# Changing a minibinder against a bacterial peptidase-domain protein

The target is a bacterial peptidase S24/S26A/S26B/S26C domain-containing protein.

Target sequence: MLNRAVKAARQVGQQMQDVISIPILGRIVAGEPIPVFPSDFSSADYTVEIARSLLPARERPEELFALEVQGDSMIDAMVNDGDTVILRRAQEANNGEMVAVWLDDRDETTLKYFYKEKDRIRLQPANPTMGPIYVENPASLRIMGKVVMVIRQVKSVAA

Starting binder: QSLDDNLRLEEIPKPVEDENGNPVEKRIWAIRISPNTWLFIRDASLEEILRIFREVREALRAAQ

Structure prediction before any mutation:
Amino acid sequence: MLNRAVKAARQVGQQMQDVISIPILGRIVAGEPIPVFPSDFSSADYTVEIARSLLPARERPEELFALEVQGDSMIDAMVNDGDTVILRRAQEANNGEMVAVWLDDRDETTLKYFYKEKDRIRLQPANPTMGPIYVENPASLRIMGKVVMVIRQVKSVAA
Amino acid sequence: QSLDDNLRLEEIPKPVEDENGNPVEKRIWAIRISPNTWLFIRDASLEEILRIFREVREALRAAQ
Repeated sequence: MLNRAVKAARQVGQQMQDVISIPILGRIVAGEPIPVFPSDFSSADYTVEIARSLLPARERPEELFALEVQGDSMIDAMVNDGDTVILRRAQEANNGEMVAVWLDDRDETTLKYFYKEKDRIRLQPANPTMGPIYVENPASLRIMGKVVMVIRQVKSVAA
Repeated sequence: QSLDDNLRLEEIPKPVEDENGNPVEKRIWAIRISPNTWLFIRDASLEEILRIFREVREALRAAQ
């Protein structure tokens, strides 16, 4: 079953040339990561179809993947529960970038702002009710990708 | 702020700050692609945002 945001992006893409398919590799829960299992999400039913022209020019389709957001850890950064995030695969990040990271000690993935500090990495939520995650051993953290775009289906646009 | 009903510059209400106290992300561009669906685009110049917006407008017009 396709998310309504994914369907809307597909509908616009159907009006345009050069539609690409971006695999949906899993879900990110607010403050609690969900395991990502690429083989479980390789079917056509788990893709975002979007026109290449709706992406910034630097993005290469083969480097992209998508995750579905659960929860509100990044709500103050305009990422809501139910959003689909499109990410560029990456193994490194600059300070202030919003990233999906795998935490080896929890076997889980989470979405946070990334900061490399003197003696640690700080994973900063964008939600005032939540505190940062500090990672002192960089080997226990793996960056999966950097957020490029968020697709949101909003309820009712009553004015 | 808003350049068009379907192109908005959204303010991030409580911007996250870096180690030096500088805000990391204050505003984000949003483009409406259907009545209930928005794209929020990070890491793109104003020129890229306007290009994408024109593509959306062209696609929606062609569908009418």

Every structure and binding outcome here comes from computation rather than experiment.

## Ile33Gln/Ile52Arg

The binder's Ile33, in strand 2, touches target Ala9, and its helical Ile52 lies against target Leu54 and Pro56. Would Ile33Gln/Ile52Arg make the binder better?

Probably not; it looks far worse, so the starting design stays. Gln33 and Arg52 hydrogen-bond to the target backbone at Ala51 and Leu54, respectively, apparently a poor exchange for two hydrophobic side chains.

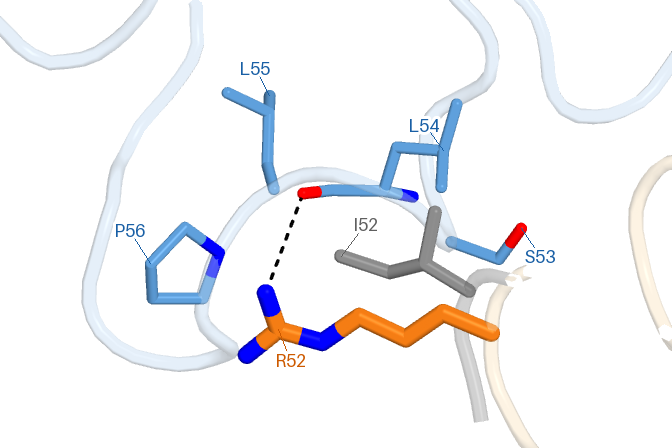
Ile52Arg beside target Leu54 and Pro56, with the old side chain gray, the new one orange and target residues blue. In every panel, a dashed line is a polar contact in that particular model; the text goes by what most predictions agree on, which may be fewer bonds.

## Arg42Tyr/Glu48Asp

Loop residue Arg42 touches target Met98 and Val147 and bonds to the backbone of Ala77 and Val148. Helical Glu48 meets target Pro56 and Ala57. Relative to the start, is Arg42Tyr/Glu48Asp predicted to bind more tightly or more loosely?

More tightly, and both changes carry forward. Asp48 keeps the same partners, while Tyr42 adds packing against target Val148, Met149 and Val150. Its ring probably suits this hydrophobic patch, though neither change is tested alone.

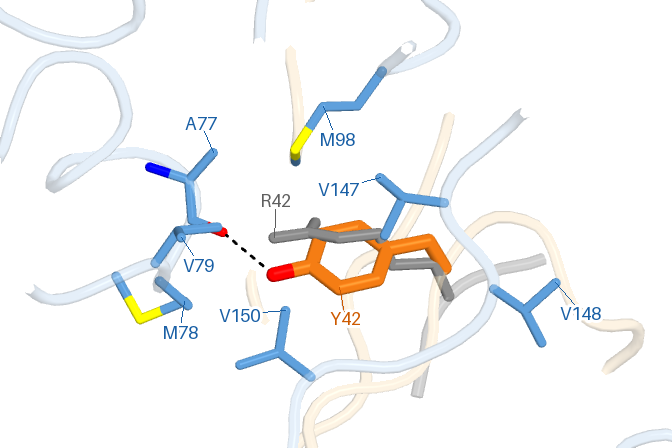
Arg42Tyr among target Met98, Val147, Val148 and Val150.

## Ile41Lys/Ala63Leu

Ile41, in strand 3, rests on target Met149, and helical Ala63 grazes target Gln15. Does Ile41Lys/Ala63Leu improve complementarity at the interface?

No, predicted binding worsens greatly. Lys41 bonds to the target's Leu54 backbone, and Leu63 reaches target Gln11 as well as Gln15. Placing a charge among nonpolar residues may outweigh those gains.

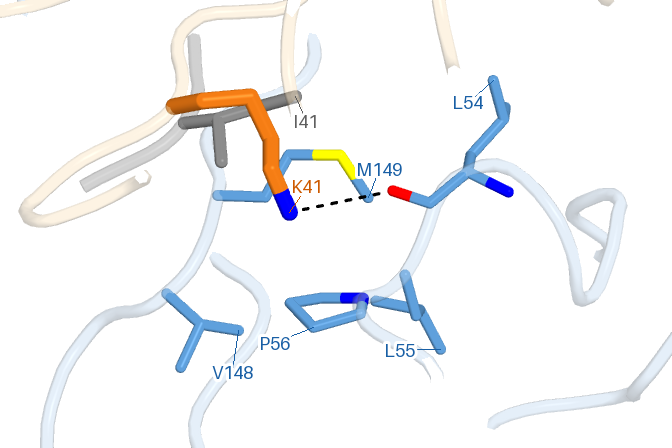
Ile41Lys near target Leu54 and Met149.

## Ile12Lys/Ile52Asp

Ile12, in strand 1, touches target Met78, while Ile52 now meets target Leu54 and Leu55. What is Ile12Lys/Ile52Asp likely to do to binding?

Likely diminish it sharply. Lys12 still touches target Met78, but Asp52 trades the leucines for target Pro56, the binder shifts, and its Tyr42 loses a backbone bond to target Val148. Charges seem ill suited to these greasy surfaces.

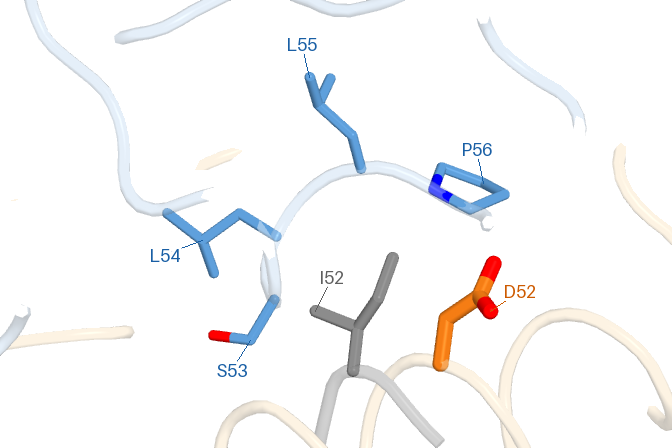
Ile52Asp beside target Leu54, Leu55 and Pro56.

## Ala44Ile/Arg51Met

Loop residue Ala44 touches target Pro56, and helical Arg51 bonds to the backbone of target Ser53 and Leu55. True or false: Ala44Ile/Arg51Met would boost predicted affinity.

False; it stays about level, and neither change is kept. Ile44 still meets target Pro56, while Met51 makes no lasting contact, suggesting that the arginine's bonds are dispensable or their loss is offset.

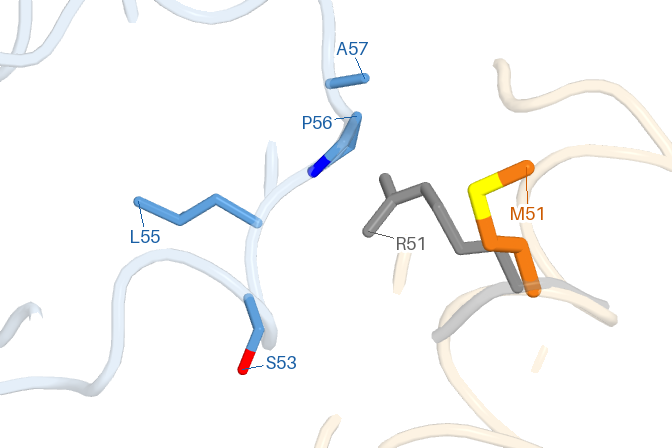
Arg51Met near target Ser53 and Leu55.

## Ile28Leu/Ile52Trp

Ile28, in strand 2, lies against target Ala77 and Met78, and Ile52 against target Leu54 and Leu55. Would Ile28Leu/Ile52Trp make the binder better?

Probably not; it looks much worse. Trp52 keeps both leucines and bonds to the target's Ser53 backbone, but Leu28 loses target Ala77 and the contacts of binder strand 1 rearrange. Shape may matter as well as hydrophobicity.

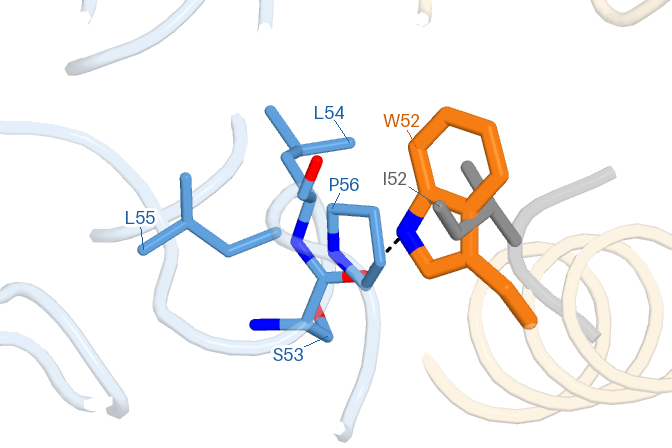
Ile52Trp beside target Ser53, Leu54 and Leu55.

## Glu25Phe/Thr37His

Glu25, in strand 2, has no stable target partner, while Thr37, in strand 3, hydrogen-bonds to target Gln153. Relative to the best design so far, should Glu25Phe/Thr37His be a tighter or a looser binder?

Looser, by prediction. Phe25 finds no partner either, and His37 touches target Gln153 without the hydrogen bond, a loss that may contribute.

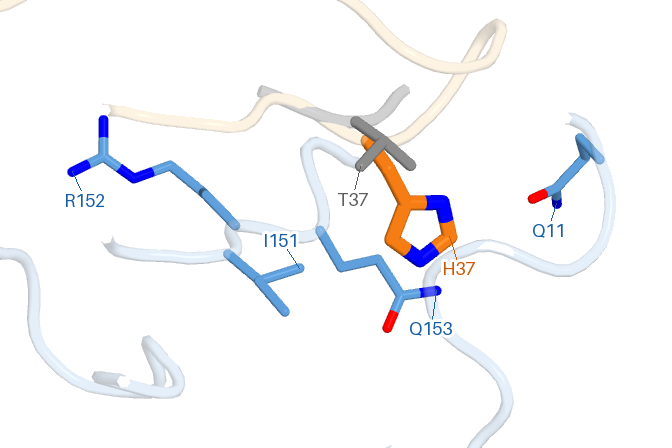
Thr37His next to target Gln153.

## Asn36Asp/Glu55Asp

Loop residue Asn36 pairs backbones with target Val154, and helical Glu55 brushes target Met16 and Ser53. Does Asn36Asp/Glu55Asp improve the fit?

No, predicted binding is essentially unchanged, and the candidate is set aside. Asp55 rests on target Met16, and Asp36 keeps the backbone bond, which presumably depends little on the side chain.

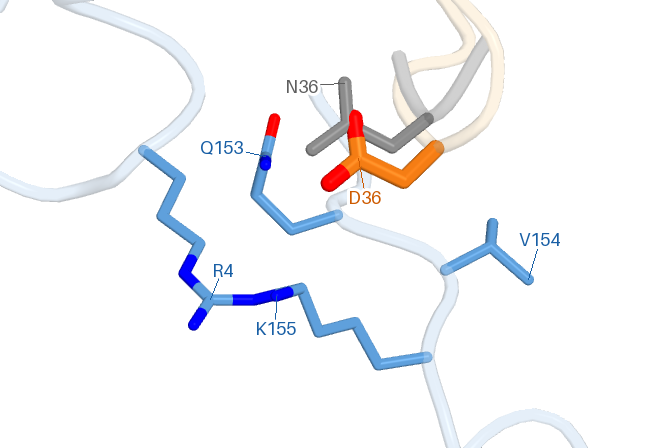
Asn36Asp beside target Val154.

## Thr37Asp/Asp43Arg

Thr37 bonds to target Gln153, and loop residue Asp43 sits near the similarly charged target Glu97. What is Thr37Asp/Asp43Arg likely to do to binding?

Likely diminish it severely. This candidate cannot be placed reliably on the target, so contacts cannot explain the result.

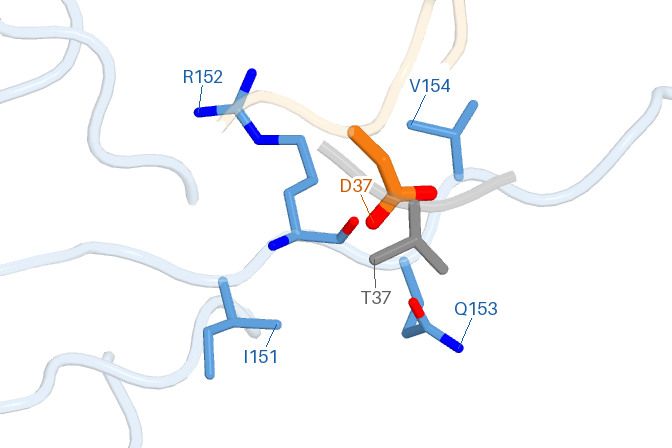
Thr37Asp laid onto the earlier design's pose, near target Arg152 and Gln153.

## Ile12Val/Ile41Ala

Ile12 touches target Met78, and Ile41 touches target Met149. True or false: Ile12Val/Ile41Ala would raise predicted affinity.

False; it goes down. Val12 leaves target Met78 and only grazes Asp76, while Ala41 scarcely reaches target Val148 and Met149. The smaller side chains probably cover the methionines too thinly.

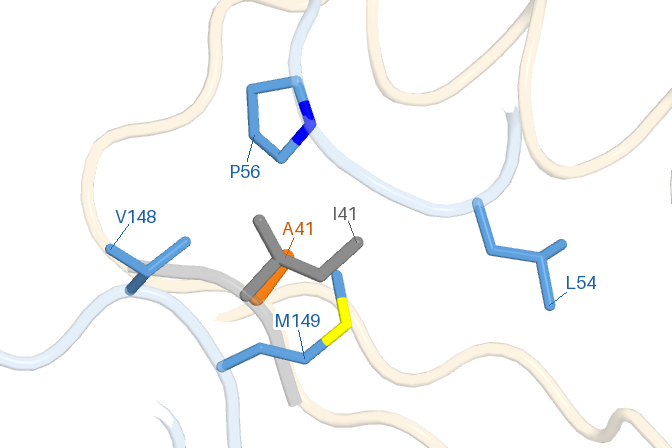
Ile41Ala near target Val148 and Met149.

## Phe40Tyr/Ile41Tyr

In strand 3, Phe40 lies against target Met78, Val150 and Arg152, and Ile41 against target Met149. Would Phe40Tyr/Ile41Tyr make the binder better?

Probably, yes, and both changes carry forward. Tyr40 adds a hydrogen bond to target Arg152, while Tyr41 reaches target Pro56 and bonds to the Leu54 backbone. Binder Asp43 also gains a salt bridge with target Arg88. The tyrosines seem to add polar bonds while preserving packing, though their contributions cannot be separated.

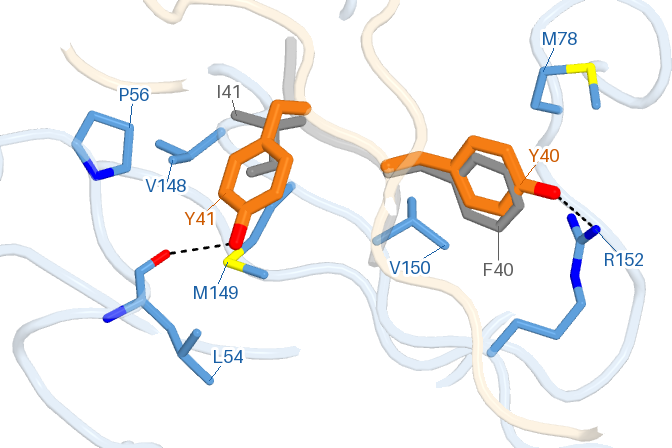
Phe40Tyr/Ile41Tyr among target Leu54, Pro56, Met78, Met149 and Arg152.

## Leu39Ser/Tyr42Pro

Leu39, in strand 3, touches target Leu54, Met149 and Ile151. Tyr42 covers its hydrophobic patch and pairs backbones with target Val148. Is Leu39Ser/Tyr42Pro predicted to be a tighter or a looser binder than the best design so far?

Far looser. Ser39 makes only glancing contacts, and Pro42 retains only target Val147. Proline lacks the amide hydrogen to donate a backbone bond, which probably compounds the lost packing.

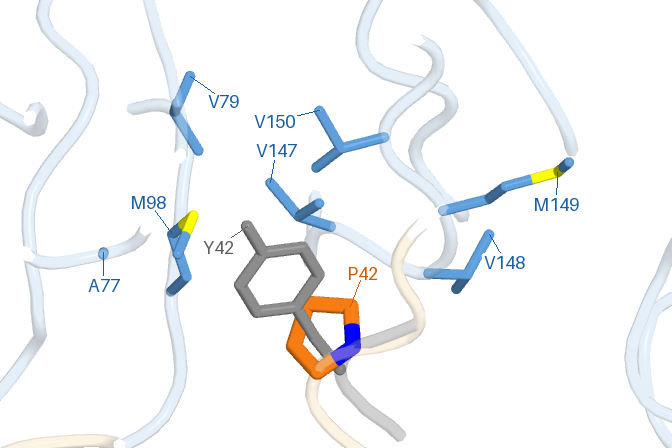
Tyr42Pro among target Met98, Val147 and Val148.

## Asp18Ser/Asp48Leu

The backbone of Asp18, in strand 1, bonds to target Asn95. Asp48 touches target Pro56 and bonds to the Ala57 backbone. Does Asp18Ser/Asp48Leu improve complementarity?

No, predicted binding worsens. Ser18 has no lasting contact, and Leu48 keeps only target Pro56, since its side chain cannot hydrogen-bond. Either loss could contribute.

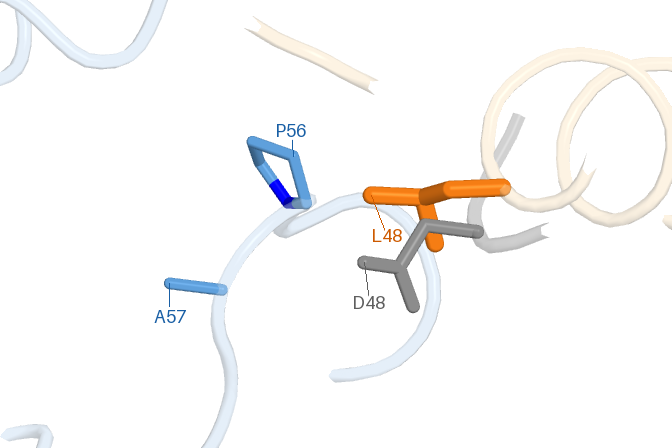
Asp48Leu beside target Pro56 and Ala57.

## Asp18Ile/Asp48Phe

The same two aspartates bond to target Asn95 and Ala57, respectively. What is Asp18Ile/Asp48Phe likely to do to binding?

Likely diminish it greatly. Phe48 lies against target Leu55 and Pro56, but both bonds vanish, and binder Glu17 and Glu19 lose contacts too. One or both positions may prefer an acidic side chain.

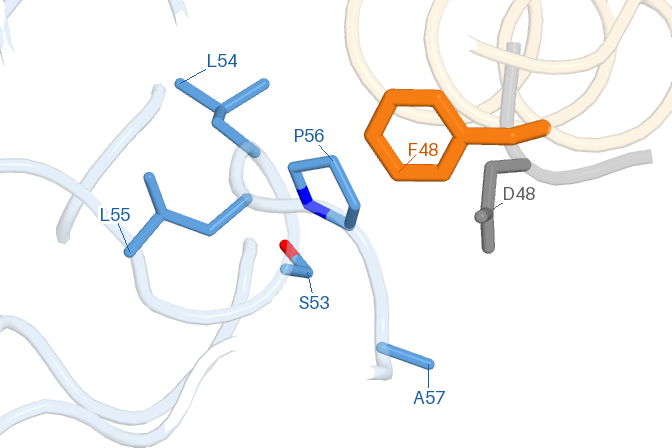
Asp48Phe near target Leu55, Pro56 and Ala57.

## Lys14His/Ala63His

Lys14, in strand 1, bonds to the target's Asp76 backbone, and Ala63 touches target Gln15. True or false: Lys14His/Ala63His would boost predicted affinity.

False; it holds roughly level, and neither change is kept. His63 stays on target Gln15, while His14 touches target Ala77 and bonds to Tyr113, apparently an even trade.

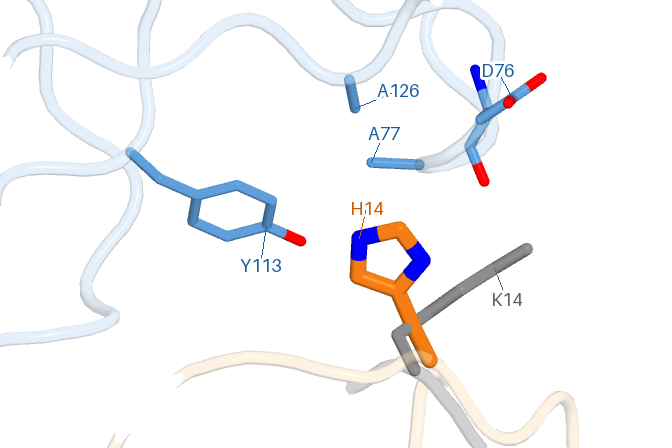
Lys14His near target Asp76, Ala77 and Tyr113.

## Glu17Lys/Ile33Tyr

Glu17, in strand 1, engages target Tyr115 and forms a salt bridge with Arg122. Ile33 skims target Ala9. Would Glu17Lys/Ile33Tyr make the binder better?

Probably not; it looks worse. Tyr33 reaches target Gly13 and bonds to Gln15, but Lys17 loses the bridge and hardly meets target Tyr115. Reversing a charge near an arginine is a plausible cause.

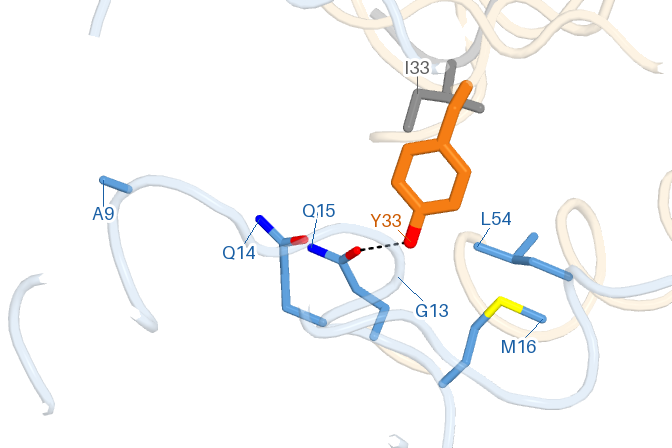
Ile33Tyr near target Ala9, Gly13 and Gln15.

## Val16Trp/Ile52Trp

Val16, in strand 1, touches target Gly96 and Tyr113, and Ile52 touches target Leu54. Is Val16Trp/Ile52Trp expected to bind more tightly or more loosely than the best design so far?

More loosely. Trp16 adds a bond to the target's Gly96 backbone, but Trp52 moves to target Leu55 and Pro56, and binder Tyr41 loses its contact with that proline. The bulky ring may crowd this spot.

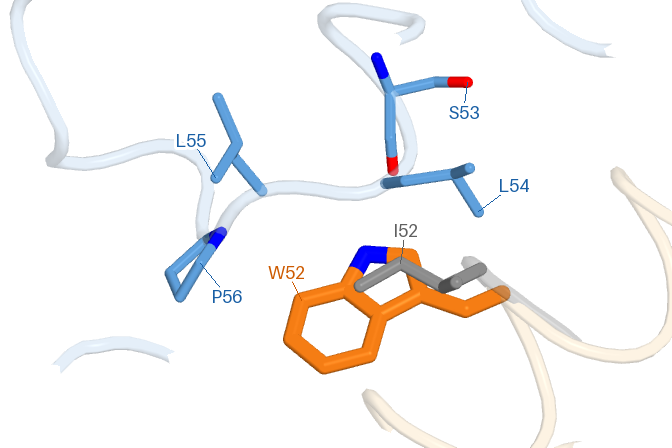
Ile52Trp beside target Leu54, Leu55 and Pro56.

## Glu19Thr/Leu60Trp

Loop residue Glu19 touches target Asn95 and bonds to its backbone, while helical Leu60 grazes target Val12. Does Glu19Thr/Leu60Trp improve the fit?

No, predicted binding weakens. Thr19 keeps the contact without the bond, binder Asp18 also loses its bond to target Asn95, and Trp60 finds no stable partner. The lost bonds may contribute.

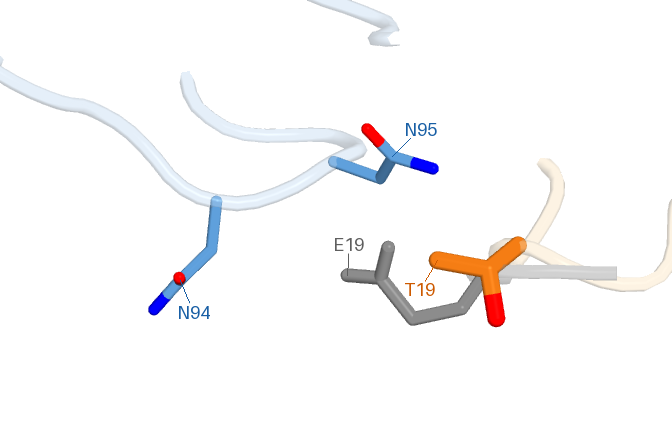
Glu19Thr next to target Asn94 and Asn95.

## Phe40Tyr/Ile41Tyr/Arg42Tyr/Glu48Asp

These four changes give the best design overall, predicted to bind far better than the start, with a confidently modelled interface.

Final binder: QSLDDNLRLEEIPKPVEDENGNPVEKRIWAIRISPNTWLYYYDASLEDILRIFREVREALRAAQ

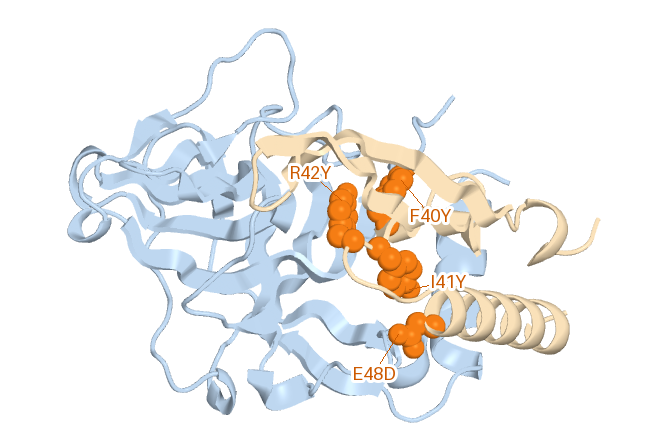
The final complex, with the target pale blue, the binder pale orange and the changed side chains as orange spheres.

The predictions favor a binder whose residues 36 to 42 pair backbones with the target strand from Val148 to Val154. Along that stretch they favor hydrophobic Leu39 and tyrosines at 40, 41 and 42, which cover the target's methionines and valines while making hydrogen bonds. Around this core, they favor isoleucines at binder positions 12 and 28 against target Met78 and at 52 against target Leu54, along with acidic residues at 17 to 19 and at 48.

They disfavor proline at binder position 42, small side chains at 39 or 41, charge at 41 or 52, tryptophan at 52, hydrophobic residues at 48 and replacing Thr37. Because every candidate pairs two changes, each preference is an inference. Across the candidates, a new hydrogen bond seems to help only when the hydrophobic packing around it survives.